Side-chain swaps in a nanobody against a Nautilia peptidoglycan peptidase

This site on the Nautilia peptidoglycan peptidase mixes hydrophobic helix and strand surfaces with loops bearing both acidic and basic residues. A binder must cover the nonpolar patches while accommodating the charges beside them. All structures and binding outcomes here come from computation, not experiment.

Target sequence: MESKYKKIILPFLFFLLHANPTLKTGDIILRKEKNLLSDMFSQIDPCGYSHAGIIVIKDKIPYVLNIEYETTGKNLKLIKMKNFLSSTSKYIILSPNFKLDNKKLQNIINSIQKENIKFDIELSLNNKKLYCTELVDYIYYKLIHKHIYAYLYDFRNKKIITVKSLLKSKYFFKIK

Starting nanobody: EVQLVESGGGLVQAGGSLRLSCVASGITVSNSFLAWYRQPPGNERDWVATILDGALFYADSVKGRFTVSRDNAKNTLYLQMNSLEPEDTATYYCWDVRNNIWGQGTLVTVSS

A model of the two together, with the target as the first chain:
Amino acid sequence: MESKYKKIILPFLFFLLHANPTLKTGDIILRKEKNLLSDMFSQIDPCGYSHAGIIVIKDKIPYVLNIEYETTGKNLKLIKMKNFLSSTSKYIILSPNFKLDNKKLQNIINSIQKENIKFDIELSLNNKKLYCTELVDYIYYKLIHKHIYAYLYDFRNKKIITVKSLLKSKYFFKIK
Amino acid sequence: EVQLVESGGGLVQAGGSLRLSCVASGITVSNSFLAWYRQPPGNERDWVATILDGALFYADSVKGRFTVSRDNAKNTLYLQMNSLEPEDTATYYCWDVRNNIWGQGTLVTVSS
Repeated sequence: MESKYKKIILPFLFFLLHANPTLKTGDIILRKEKNLLSDMFSQIDPCGYSHAGIIVIKDKIPYVLNIEYETTGKNLKLIKMKNFLSSTSKYIILSPNFKLDNKKLQNIINSIQKENIKFDIELSLNNKKLYCTELVDYIYYKLIHKHIYAYLYDFRNKKIITVKSLLKSKYFFKIK
Repeated sequence: EVQLVESGGGLVQAGGSLRLSCVASGITVSNSFLAWYRQPPGNERDWVATILDGALFYADSVKGRFTVSRDNAKNTLYLQMNSLEPEDTATYYCWDVRNNIWGQGTLVTVSS
């Protein structure tokens, strides 16, 4: 009797210890960001998250490609995922429900990193600047020639891609 | 050079009203991206309200009580604060989001 229960309990505990998600380049990470701009954006079409980036695996280490507003220096950044999450405990990871062309995706990411892309504080589409959700959609549009957002949010005479629209995308499923 | 100067803060009793002003120079308020933030004593700055291309957005904590308006002739952004609560006690700042320029702030104290 006791041995039977120990066997059942042990496999379940073992499963819980190995339930961490397997990350890959192209996975989307959403987080609650703690800065002044994100506080404002998190209340436009709210979903509990305020920032988006794309996971990039380099030598088995997860990085996040993202764009943040800064008046000086580089807006587009590739930083270690642990550093990306150092200011937040609330995040989710979305994985594409379709097969990625990994070589093409890496080429797109490398090309974008060579560009001096500026953060789009105007939140406008197609103006040679990008905001965090627009960066994610831009990469996927170059990869598959389809927009991956669920909807465009009406922001008084502007159409924007919100974090909630990425969260609701039919092209992704949650793996966090 | 862009400058923002807040004024209109002071001591008010709970349930009272105040109107804050943000006078701008170096930008035109009518076509700007401006926000009101507040910093309660000993805390971080919290978003209050935003005007972007004429669109108005409010934090949930102030919806229905605070109203943003502007006077283009005076190049001034206003924050009308009604039904004030002690939790509204803070230094209030105007922020030019595009240029990352802050005003000096104006202190609002709401007594019970």

Residues are numbered sequentially along each chain, not by an antibody scheme. Every swap is in the binder, and each mutant is made from and compared with the best design so far.

1. F57K, in CDR2, is predicted to bind far worse than the starting design. The phenylalanine rests against target F155, whereas the lysine mutant has no reliable modelled pose. A flexible, charged chain is probably a poor substitute for that aromatic pairing.

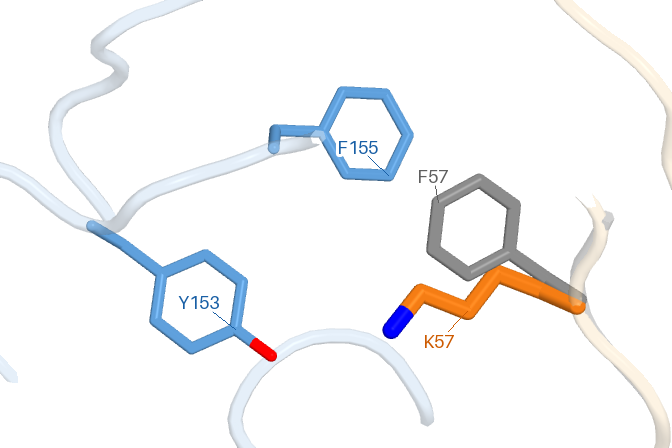
F57K overlaid on the earlier pose near target Y153 and F155, with the old side chain gray, the new one orange and target residues blue. In every panel, a dashed line is a polar contact in that particular model; the text follows the consensus of the predictions, so the two can differ.

2. L52W, in CDR2, scores above the starting design and is carried forward. Leucine reaches only target F155, while tryptophan also meets M40, F41, E122 and L123. Its broad ring apparently bridges several hydrophobic parts of the site, outweighing the loss of binder D53's salt bridge to target K158 and of two contacts with target I121.

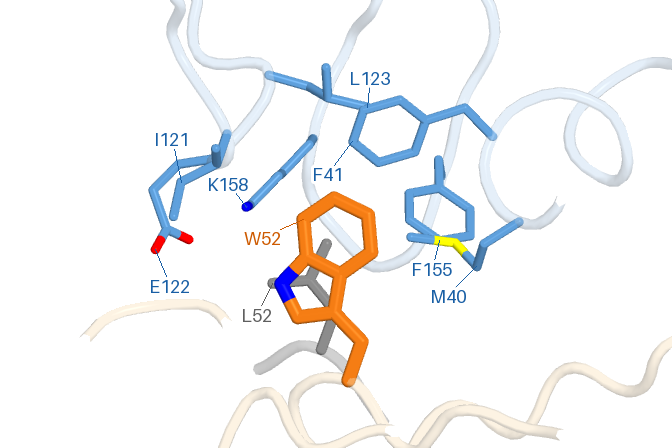
L52W with target M40, F41, E122, L123 and F155.

3. F33L, in CDR1, is expected to be a far weaker binder. Leucine keeps the contact with target M40 and adds I121, but elsewhere binder W52, F57 and K63 lose contacts with target E122, M40 and Q43, respectively. The damage may therefore be indirect, through a shift in how the nanobody sits.

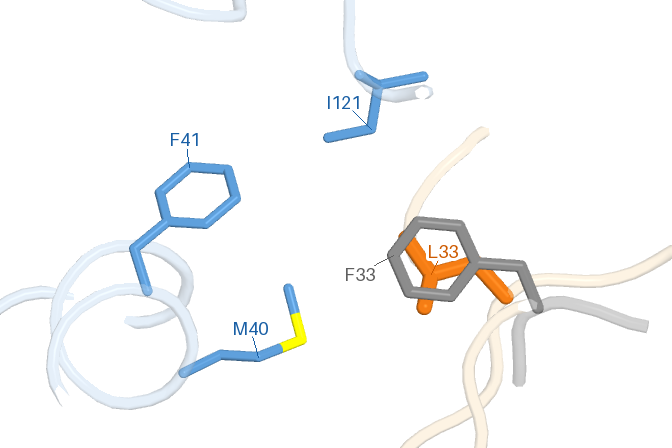
F33L with target M40, F41 and I121.

4. F33I, T50S, F57W and N100L together are predicted to bind better, and all four are kept. In CDR2, W57 retains phenylalanine's contacts with target M40, I44 and F155, adds Q43, and hydrogen-bonds to the M40 backbone. S50 stays against target M40, while I33 only grazes M40 and I121. In CDR3, L100 adds target Y69 to the existing T71 contact. The individual contributions cannot be separated here.

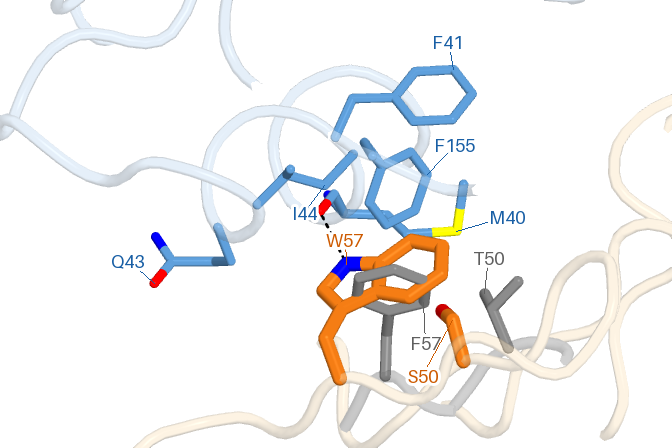
F57W and T50S with target M40, Q43, I44 and F155.

5. S50N scores far below the best design so far. Both side chains touch target M40, and no contact is lost, so the contacts do not explain the drop. The larger polar amide may be awkward to bury against methionine.

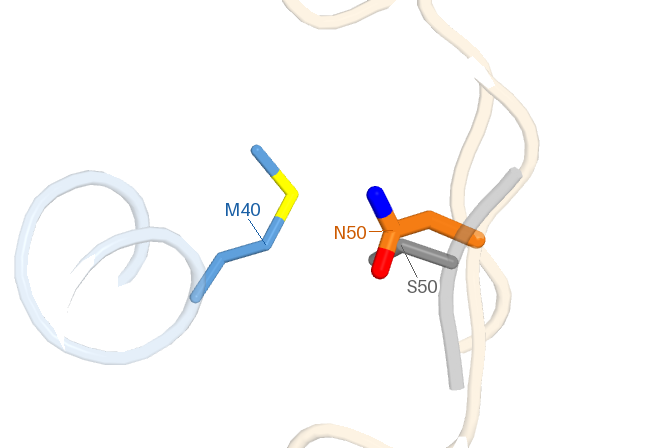
S50N beside target M40.

6. D53N, in CDR2, is predicted to bind worse. The aspartate by now forms a salt bridge with target R156, whereas asparagine only brushes R156 and K158. Binder W52 also loses touch with that arginine. Because the two side chains are similar in shape, the missing negative charge is the likely cause.

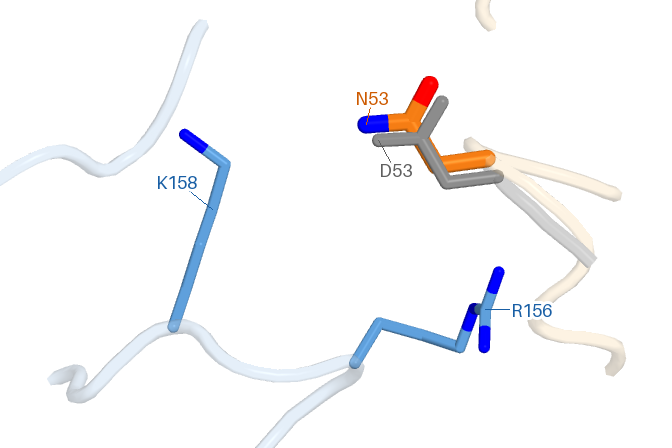
D53N with target R156 and K158.

7. I33L, S50G, W52Q and W95Y together are expected to give a far weaker binder. No dependable pose emerges. The swaps remove W52's broad hydrophobic contact, S50's contact with target M40, and the CDR3 tryptophan that covers target L36 and L37, so blame cannot be assigned to any one.

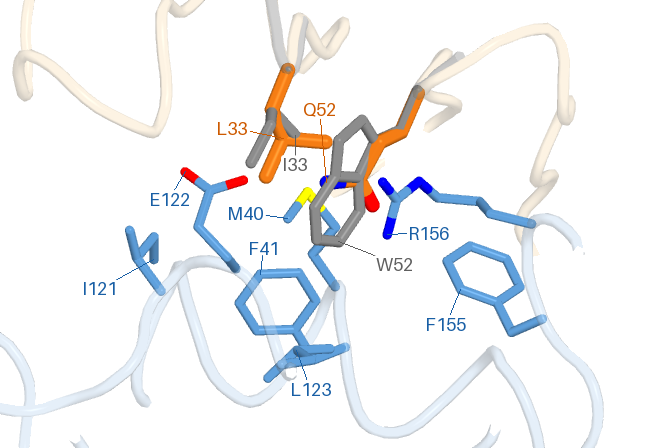
W52Q and I33L overlaid on the earlier pose near target M40, F41, I121, L123 and F155.

8. W52E alone scores far below the best design so far. Tryptophan lies against target F41, E122, L123, F155 and R156, while the glutamate mutant cannot be placed with confidence. A carboxylate would cover the hydrophobic residues poorly and could be repelled by E122, apparently without enough compensation from R156.

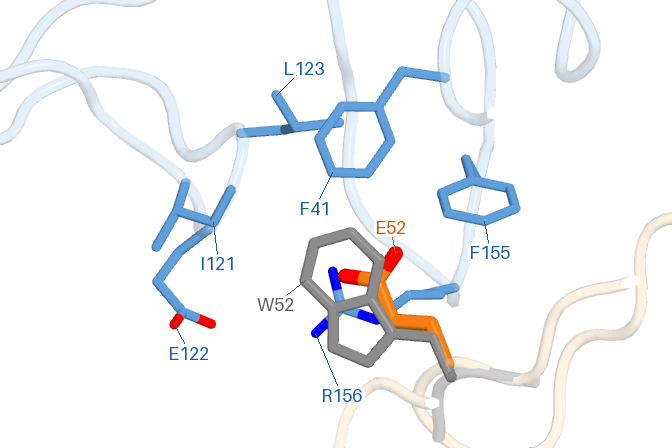
W52E overlaid on the earlier pose near target F41, E122, L123, F155 and R156.

9. W57F, which restores the original residue, is predicted to bind far worse. Phenylalanine keeps only target F155, giving up M40, Q43 and I44. It also lacks the ring NH needed for the hydrogen bond to the M40 backbone. This isolates one swap from mutant 4 and suggests that the design now depends on tryptophan's reach and donor group.

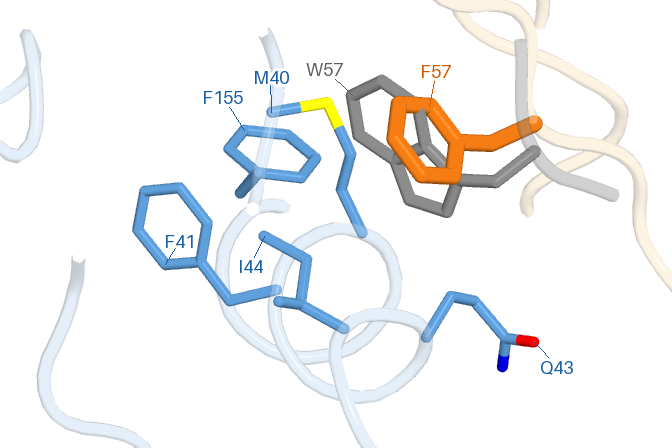
W57F with target M40, Q43, I44 and F155.

10. G54D, in CDR2, is expected to be a stronger binder and becomes the best design so far. Glycine makes no steady contact, while aspartate lightly touches target R156 and N157, and binder A55 regains contact with R156. No new salt bridge appears, so the benefit may come from general attraction to this basic loop or a subtle change in CDR2 shape.

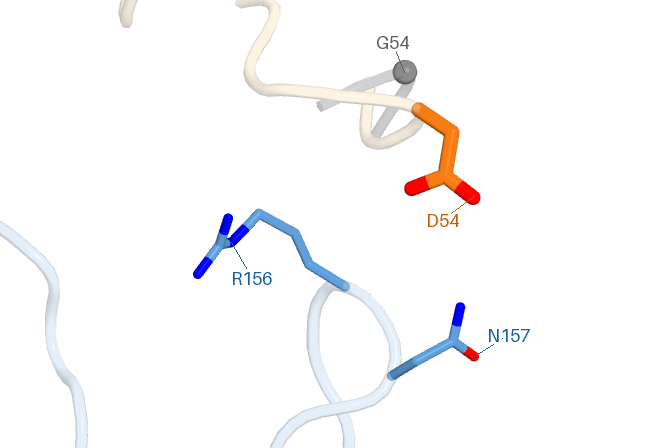
G54D with target R156 and N157.

11. A55I, in CDR2, scores below the best design so far. Isoleucine touches target F155 and R156 just as alanine does. The contacts offer no explanation, although a branched side chain may crowd a spot where a methyl group suffices.

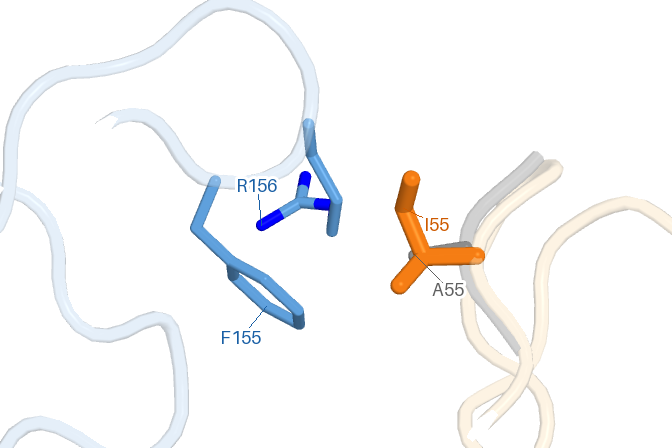
A55I with target F155 and R156.

12. L34M, W57F, V97I and R98S together are predicted to bind far worse. The pose becomes uncertain. L34, in CDR1, has no steady target contact, but in CDR3, V97 meets target M40 and I121, and R98 makes a salt bridge to target E122 and a backbone hydrogen bond to Y69. Serine cannot keep that salt bridge, yet W57F was already very costly alone, so the other swaps cannot be judged.

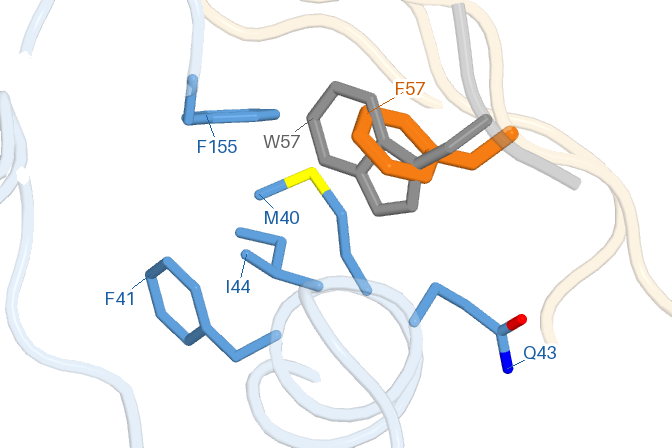
W57F with target M40, F41, Q43, I44 and F155.

13. L100T is expected to be a far weaker binder. Leucine rests on target Y69, and the threonine mutant yields no trustworthy pose. The shorter side chain may fail to reach the ring. Polarity alone is an incomplete explanation, since earlier designs held a pose with asparagine here.

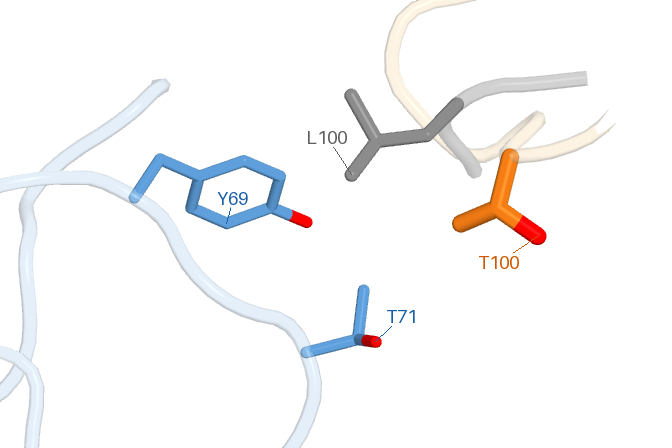
L100T overlaid on the earlier pose near target Y69 and T71.

14. A55P is predicted to bind worse. Proline preserves alanine's contacts with target F155 and R156, but binder V97 loses target I121. Its ring may crowd this spot, as suggested for isoleucine, or constrain the CDR2 backbone unfavorably.

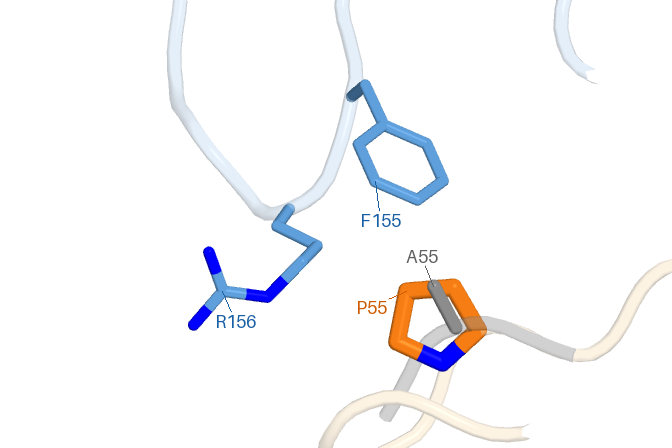
A55P with target F155 and R156.

15. I33F, D54N, V97F and L100Y together score far below the best design so far. The complex cannot be modelled confidently. Three aromatic rings replace aliphatic side chains near target M40, I121 and Y69, and a negative charge near target R156 disappears. Crowding is plausible, but no single swap is shown to be responsible.

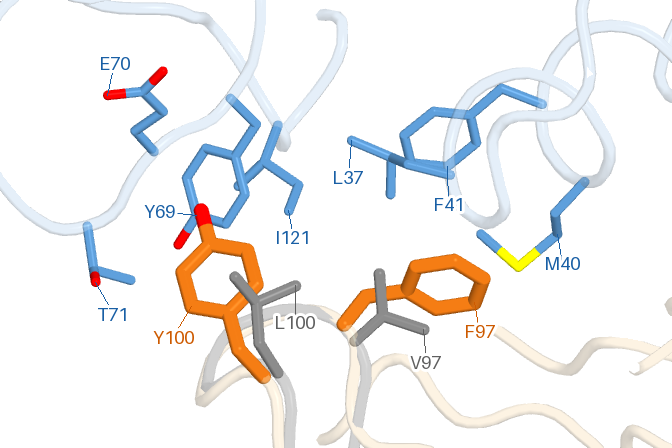
V97F and L100Y overlaid on the earlier pose near target M40, Y69, T71 and I121.

16. S50G is expected to be a weaker binder. Glycine gives up serine's contact with target M40, and binder A55 loses target R156. Taken with S50N, this suggests that the position needs a side chain, but a compact one.

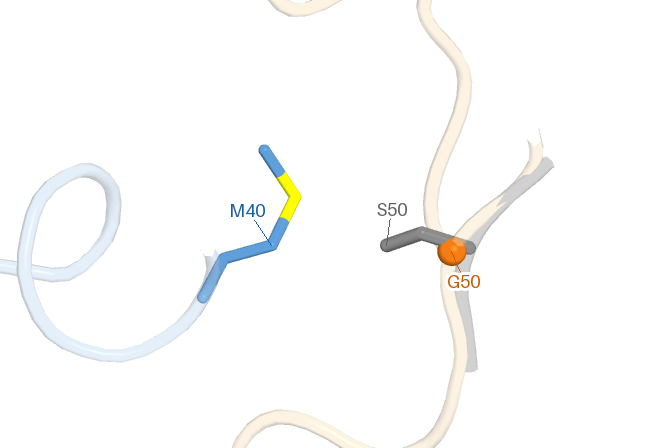
S50G beside target M40.

17. A35L, S50Y, W52D and A55R together are predicted to bind far worse. No convincing pose is found. Larger residues replace A35, in CDR1, and S50, both next to target M40, while arginine brings like charge toward target R156. W52D resembles the damaging W52E, although its share of the loss is unknown.

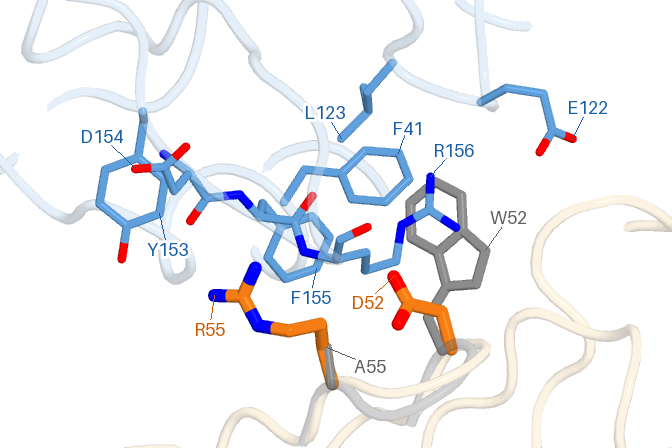
W52D and A55R overlaid on the earlier pose near target F41, E122, L123, F155 and R156.

The best design overall is mutant 10, carrying F33I, T50S, L52W, G54D, F57W and N100L. It is predicted to bind far better than the starting nanobody, with a confidently modelled interface.

Final sequence: EVQLVESGGGLVQAGGSLRLSCVASGITVSNSILAWYRQPPGNERDWVASIWDDALWYADSVKGRFTVSRDNAKNTLYLQMNSLEPEDTATYYCWDVRNLIWGQGTLVTVSS

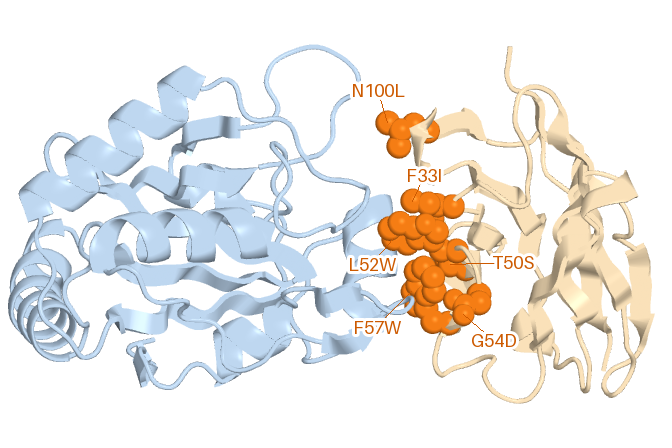
The final complex, with the target pale blue, the binder pale orange and side chains that differ from the start as orange spheres.

Against this target, the predictions favor two CDR2 tryptophans flanking target F155: W52 reaching toward F41 and L123, and W57 covering M40 and I44 while hydrogen-bonding to the helix backbone. They also favor aspartates at binder positions 53 and 54 near target R156, a compact serine at 50, alanine at 55, and leucine at 100 against target Y69. Binder Y37, W95 and W102 cover target L36, W47 lies on target M40 and Q43, and R98 pairs with target E122, although none of these was tested alone. The models argue against glutamate at binder position 52, lysine or phenylalanine at 57, asparagine or glycine at 50, neutralizing 53, isoleucine or proline at 55, threonine at 100, and leucine at 33.